Shaping a minibinder for a Flavonifractor peptidase domain

One serine stands out on this target, set between an aspartate and a methionine in the loop where the binder's tail ends. It belongs to a peptidase S24/S26A/S26B/S26C domain-containing protein from Flavonifractor, and the binder is a 67-residue minibinder. All structures and outcomes here come from computation, not experiment.

Target sequence: MSKPVSPLEREILSGNPVVTMTSGDSMEPLLFDHDTRVVIRRAEGPLKRGDLPVYRRPSGQFVMHRVVRVGKNCYYTRGDNRYGTERVPQEWMLGVVTEIYRKERHFPVTDWRYRLYVALWGGLYPIRYLVHRGKAWIRKVR

Starting binder: DSLYKYLKKYGLKPSGIPDPEIFKKNEKKYYEELKKKSGGDPEALKAFEEIAKLMFRSLGLEEVSVD

A model of the two together, with the target as the first chain:
Amino acid sequence: MSKPVSPLEREILSGNPVVTMTSGDSMEPLLFDHDTRVVIRRAEGPLKRGDLPVYRRPSGQFVMHRVVRVGKNCYYTRGDNRYGTERVPQEWMLGVVTEIYRKERHFPVTDWRYRLYVALWGGLYPIRYLVHRGKAWIRKVR
Amino acid sequence: DSLYKYLKKYGLKPSGIPDPEIFKKNEKKYYEELKKKSGGDPEALKAFEEIAKLMFRSLGLEEVSVD
């Protein structure tokens, strides 16, 4: 038995854009808890590396993490401020972020400043990961 | 194009517009301010109507976790 379709899921799947608030800190410095809103549209086709999808876990939770790798029938996602990667079946995917509202600022995901952020943050991940592993090692030997 | 382009063009602030609940409370006020400042610019009013559709469609929807 599948979970009941929620209002948010229904609206995303309708193909019309919706706006919602984001919660949590795993997408900092881009998105801040209960401060940022995003516009979500139904995914019209395969997602690409760098896309910011919204998917629903079996628990019913709606999650927004960045695609860092595309698999055969799945996506690998990671929060911008996280180091772990989640394997997400393609059937969990609902929509993709197209616009971001932060206070009185608005920009589409096609904005060059946003695209630069995505490229740089993603490209620096190996360094951030090594720093993270080094901190964990130091804590362990203390 | 986007409503924010016309708000900037006519010296208006986008206060409350990205929040569906605040937008619902203030829709008429925002519309009349835009209409007055724009002189009834049909493209500006069309952009407003598209945002209104987005906001009313988004009332009461769940938040998305980034955790």

The binder's third helix lies against target Pro17 to Val19, while its tail forms a short strand that pairs with the target's backbone and reaches that serine, Ser26. Each mutant is compared with the baseline, the best design so far.

What do S2N, Y4L and E62N do? Prediction: the mutant ranks worse, with no reliable pose. In the baseline, binder Tyr4 rests on target Tyr101 and His106, and binder Glu62 hydrogen-bonds to target Ser6 and the Leu8 backbone. Shorter replacements may not reach these partners.

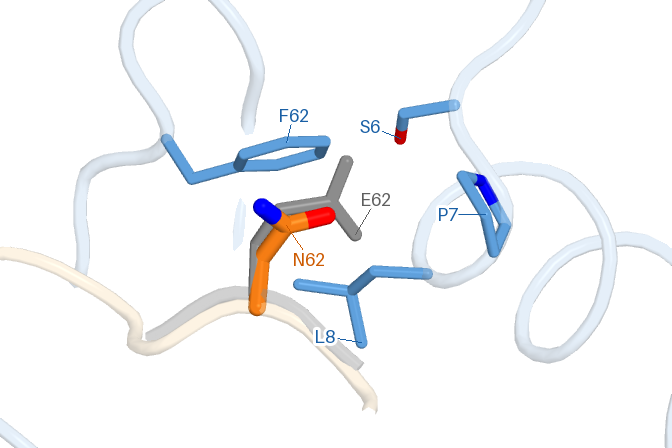
E62N near target Ser6, Leu8 and Phe62, with the old side chain gray, the new one orange and the target blue. Each close-up shows one of several predicted models, with close polar atoms joined by dashes; some don't hold up in repeat predictions, and the text doesn't count them.

How about I51L, R57K and V66A? Prediction: computed binding goes down sharply, and the pose is uncertain. Binder Arg57 originally hydrogen-bonds to the target's Pro17 backbone, while binder Val66 sits against target Met27 and Met64. Alanine would fill less of that space, though any of the mutations could contribute.

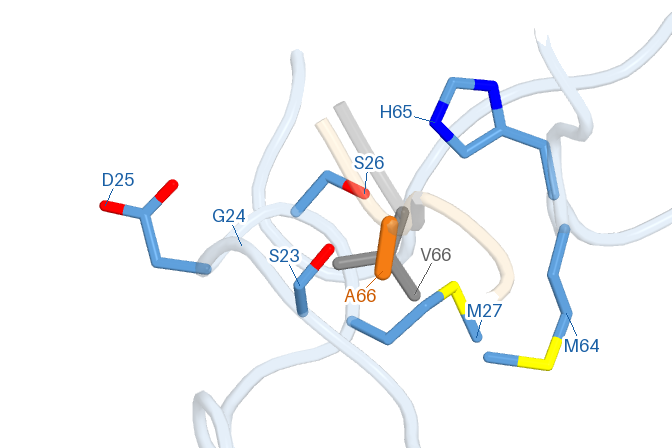
V66A beside target Ser26, Met27 and Met64.

What happens with P18I, I51F and V66I? Prediction: affinity stays about level, so the baseline stands. Binder Ile66 adds contact with target Thr22 and Leu31, but binder residue 18 gives up its backbone hydrogen bond to target Arg37, and binder Pro20 leaves target Val19. Gains and losses may cancel.

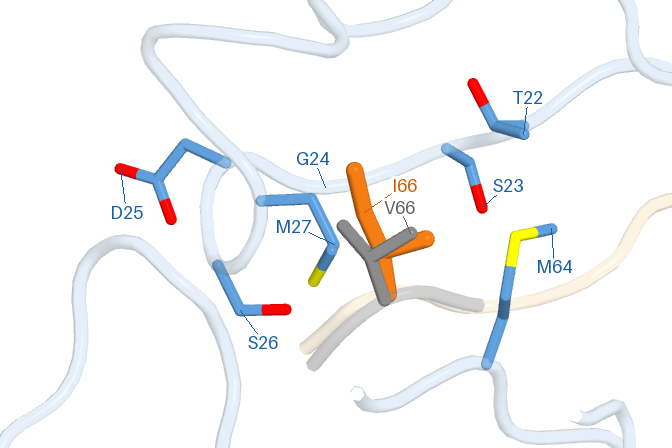
V66I among target Thr22, Met27 and Met64.

What about lysine in the strand, S65K, together with L61S? Prediction: the pair is expected to reduce affinity greatly, and no dependable pose emerges. Binder Leu61 normally nestles among target Pro7, Leu8, Glu11 and Val18, a largely greasy patch that serine would cover poorly. Lysine also replaces a serine hydrogen-bonded to target Gln61.

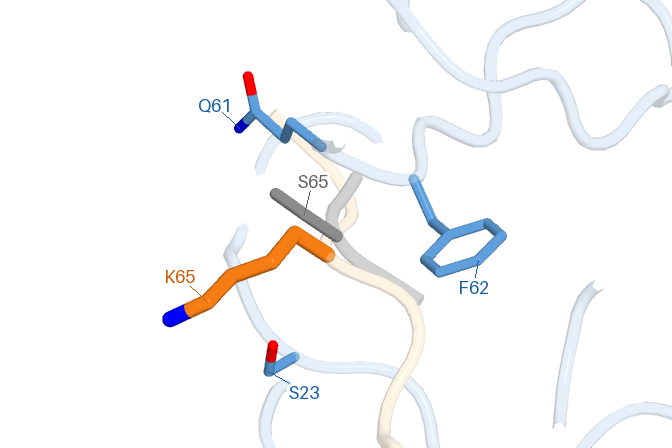
S65K near target Gln61 and Phe62.

How do D19A, S58K and V64M fare? Prediction: they rank far worse, with the placement unresolved. Alanine cannot keep binder Asp19's salt bridge to target Arg37. Lysine and methionine may also crowd the spots where binder Ser58 meets target Val19 and binder Val64 meets target Val54 and Phe62.

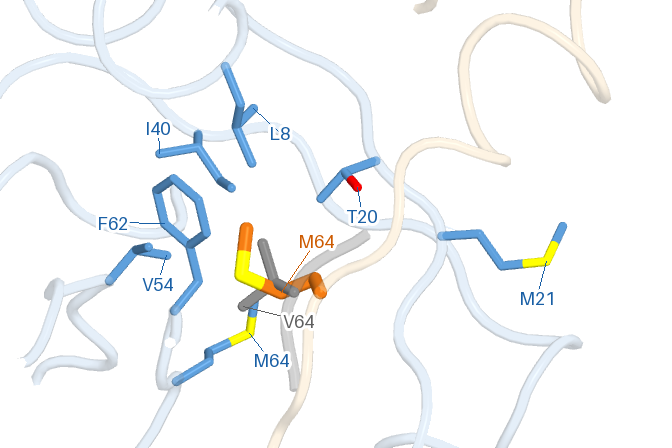
V64M among target Thr20, Val54, Phe62 and Met64.

What if the strand takes V64H and S65L? Prediction: computed binding goes down. Binder His64 only grazes the target, losing valine's hydrophobic seat and its backbone pairing with target Met21 and Ser23. The tail appears to slip: binder residue 66 takes over pairing with target Phe62, and binder Glu62 lets go of target Ser6 and Leu8.

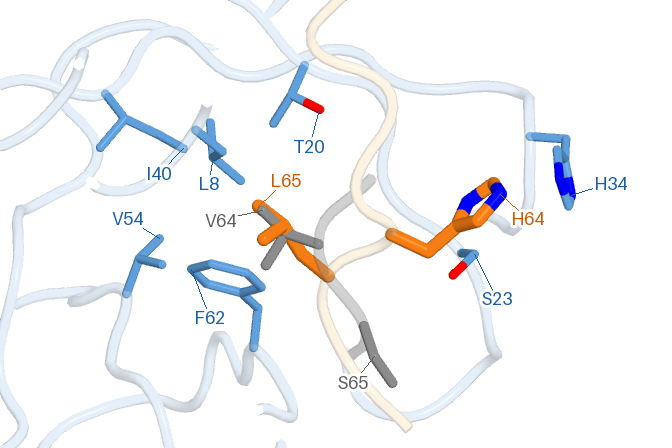
V64H and S65L near target Ser23, His34 and Phe62.

What comes of Y4W and V66M? Prediction: the pair is expected to enhance affinity and becomes the baseline. Binder Trp4 stays on target Tyr101 and His106, adding a hydrogen bond to the former. Binder Met66 extends to target Thr22 and Leu31. Isoleucine reached them too without a net gain, so that contact alone may not explain the result.

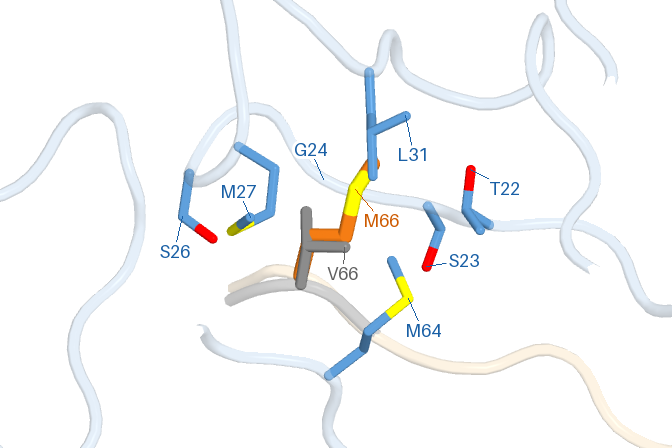
V66M among target Thr22, Met27, Leu31 and Met64.

Where do P14I, L61K and M66N lead? Prediction: computed affinity falls. Binder Asn66 hydrogen-bonds to the backbone of target Gly24 and Asp25 but abandons target Thr22, Leu31 and Met64, while binder Lys61 loses target Val18. The new polar bonds probably fail to repay the lost hydrophobic contact.

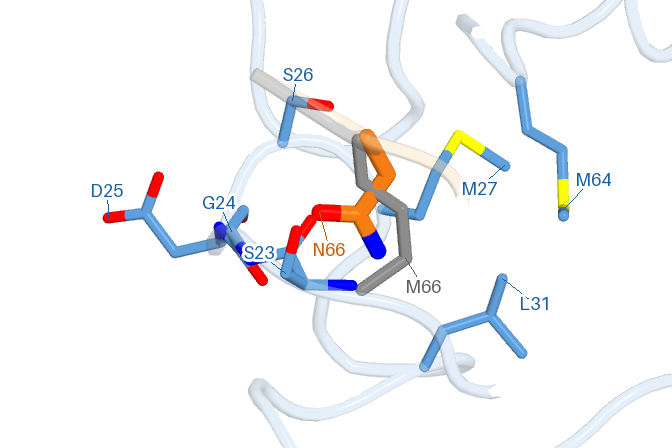
M66N beside target Gly24, Asp25 and Met27.

What about P18Y, E63W and D67N? Prediction: the mutant ranks better, and all three carry forward. Where proline met target Tyr101, binder Tyr18 also covers target Glu104, Arg105 and His106. Binder Trp63 trades a hydrogen bond to target His34 for broader contact across target Met21, Ser23 and His34. Binder Asn67 sheds a negative charge but touches little. The larger rings plausibly help, though neither is tested alone.

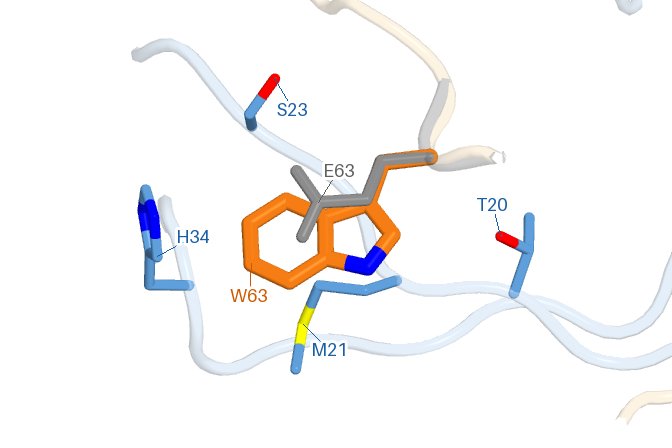
E63W against target Met21, Ser23 and His34.

How does the binder take E27Y, F56M and S65A? Prediction: the set is expected to boost binding, giving a new baseline. Binder Ala65 loses serine's hydrogen bond to target Gln61 but keeps its backbone pairing with target Phe62 and Met64. Farther along, binder Met66 gains a backbone bond to target Asp25, and binder Asn67 bonds to target Ser26 and Arg57. The tail may settle better. Binder positions 27 and 56 make no lasting target contact, leaving their role unexplained.

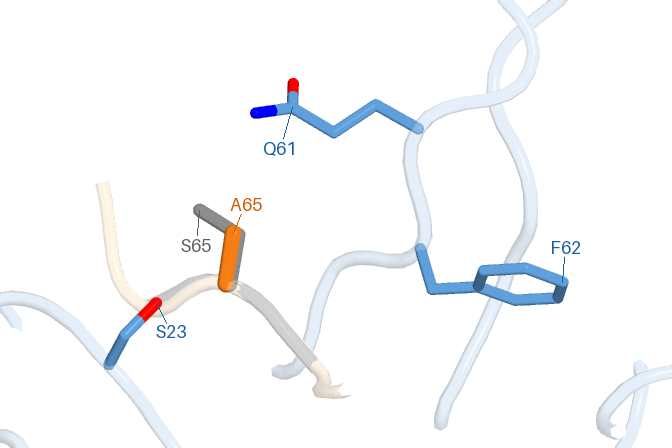
S65A beside target Gln61 and Phe62.

What do I51F and L54K do to the third helix? Prediction: computed binding goes down. Binder Lys54 forms a salt bridge with target Glu99 and a hydrogen bond with target Tyr101, but loses leucine's contact with target Val18. Binder Met55 also leaves target Val19. Placing a charge on this hydrophobic patch probably costs more than it returns.

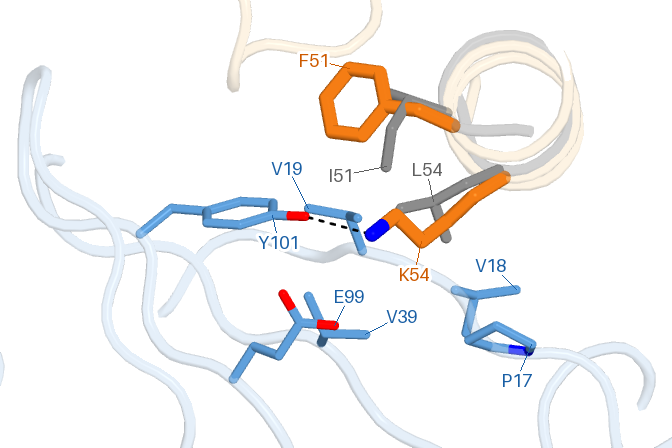
L54K and I51F near target Val19, Glu99 and Tyr101.

And R57H with V64I? Prediction: the mutant ranks far worse and has no trustworthy pose. Histidine may fall short of the target Pro17 backbone that binder Arg57 reaches. Isoleucine adds just one carbon to binder Val64, which could be too much if its seat is snug, but the effects cannot be separated.

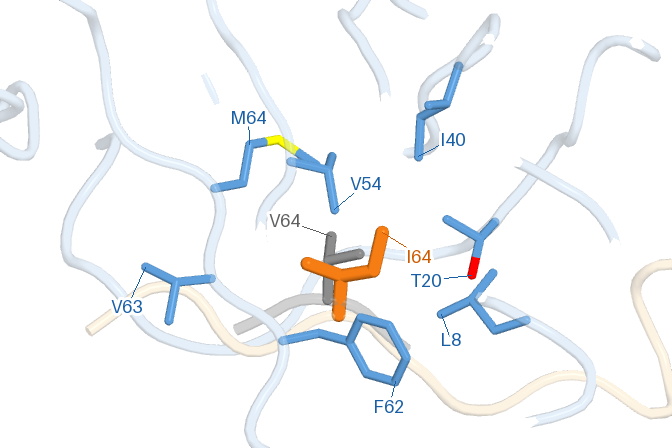
V64I among target Thr20, Val54 and Phe62.

What follows from I17V, E62N and V64W? Prediction: computed affinity falls steeply, again without a settled pose. Binder Ile17 only brushes target Glu104, so suspicion rests on the tail. Asparagine may miss binder Glu62's bonds to target Ser6 and Leu8, and tryptophan likely overfills valine's place.

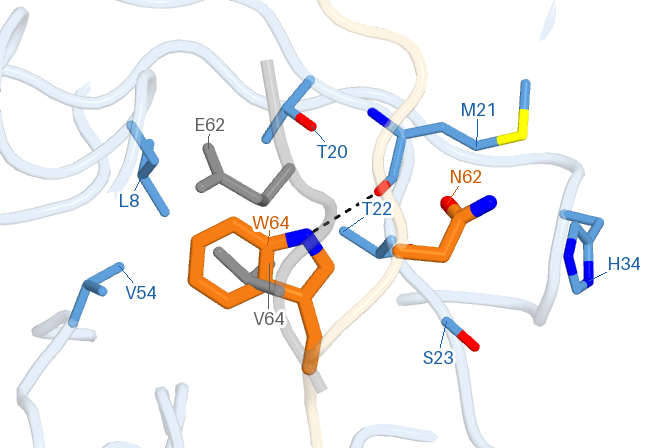
V64W and E62N near target Leu8, Thr20 and Val54.

How do Y18R, L54F and W63L compare? Prediction: they are expected to diminish binding markedly. Binder Arg18 merely skims the target's Tyr101 to Arg105 stretch and loses tyrosine's hydrogen bond to target His106. Binder Phe54 keeps target Val19 but not Pro17 or Val18, and binder Leu63 loses target Ser23. Contact thins at every mutated site.

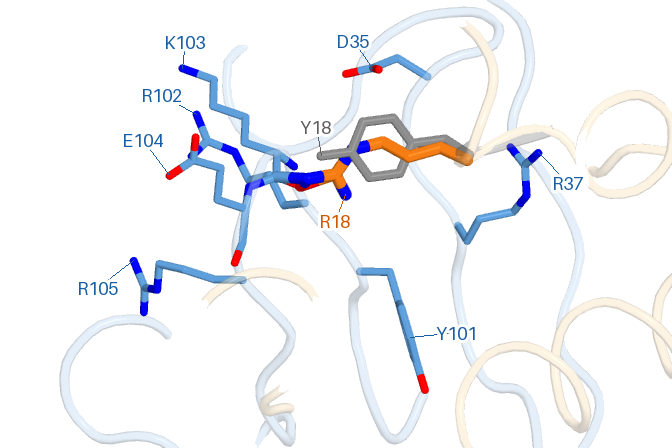
Y18R near target Tyr101, Glu104 and Arg105, with the old binder overlaid on the new pose.

What if L54K comes with K35I? Prediction: the mutant ranks far worse, and its pose is in doubt. Binder Lys35 has no stable target contact, so losing binder Leu54 from target Pro17, Val18 and Val19 is the more direct explanation, though an effect on the binder's fold is possible.

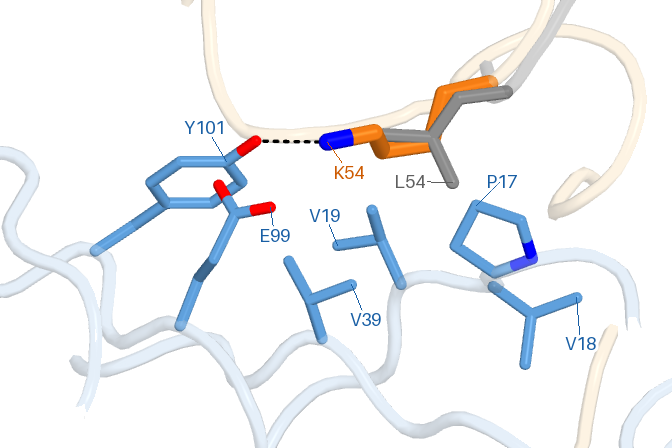
L54K beside target Pro17, Val18 and Val19.

And if L54K is paired with P14Y? Prediction: computed binding drops a long way. Binder Lys54 again reaches target Glu99 and Tyr101 at the expense of target Val18. Binder Tyr14 finds no steady partner, where proline brushed target Glu104. Lysine's recurrence implicates it, although the contacts do not explain the size of this drop.

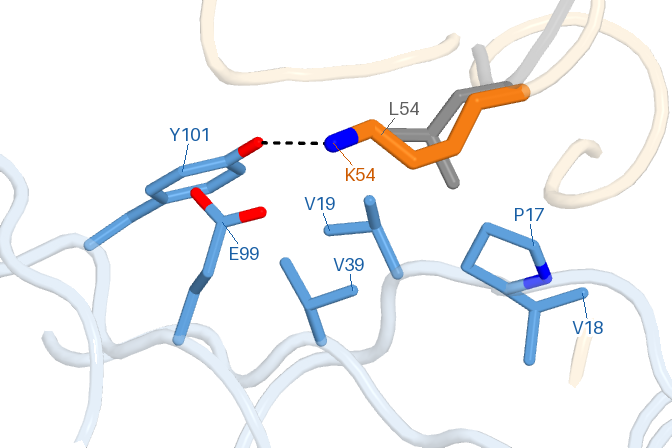
L54K near target Val18, Glu99 and Tyr101.

The best design overall is the tenth mutant, carrying Y4W, P18Y, E27Y, F56M, E63W, S65A, V66M and D67N. It ranks far better than the start, with a confidently predicted interface.

Final binder: DSLWKYLKKYGLKPSGIYDPEIFKKNYKKYYEELKKKSGGDPEALKAFEEIAKLMMRSLGLEWVAMN

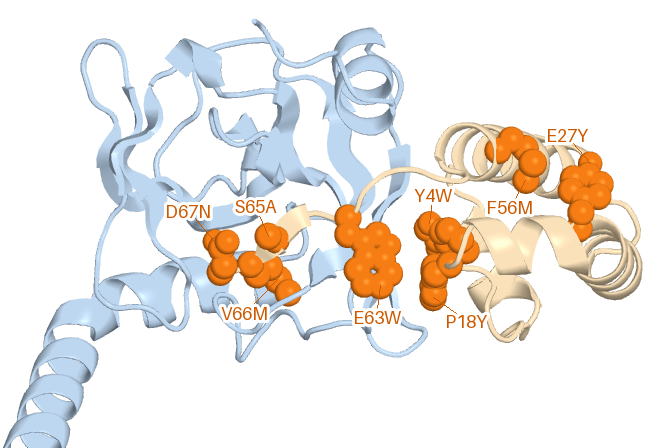
The final complex, with the target pale blue, the binder pale orange and side chains that differ from the start as orange spheres.

What does this target want? Since mutations always come in groups, single preferences remain inferences. The predictions favor a binder strand paired with target Met21, Ser23, Phe62 and Met64, carrying a compact valine at 64, a small residue at 65 and a long hydrophobic side chain at 66 toward target Met27 and Leu31. They favor aromatic rings at binder positions 4 and 18, against target Tyr101 and His106, and at 63, against target His34.

The favored design also keeps leucines at binder positions 54 and 61 around target Val18, and retains the polar links from binder Asp19, Arg57, Ser58 and Glu62 to target Arg37, Pro17, Val19 and Ser6, respectively. The predictions argue against enlarging binder Val64, shortening binder Glu62, or putting polar side chains at binder positions 54, 61 and 66, even when the trade brings a new hydrogen bond or salt bridge.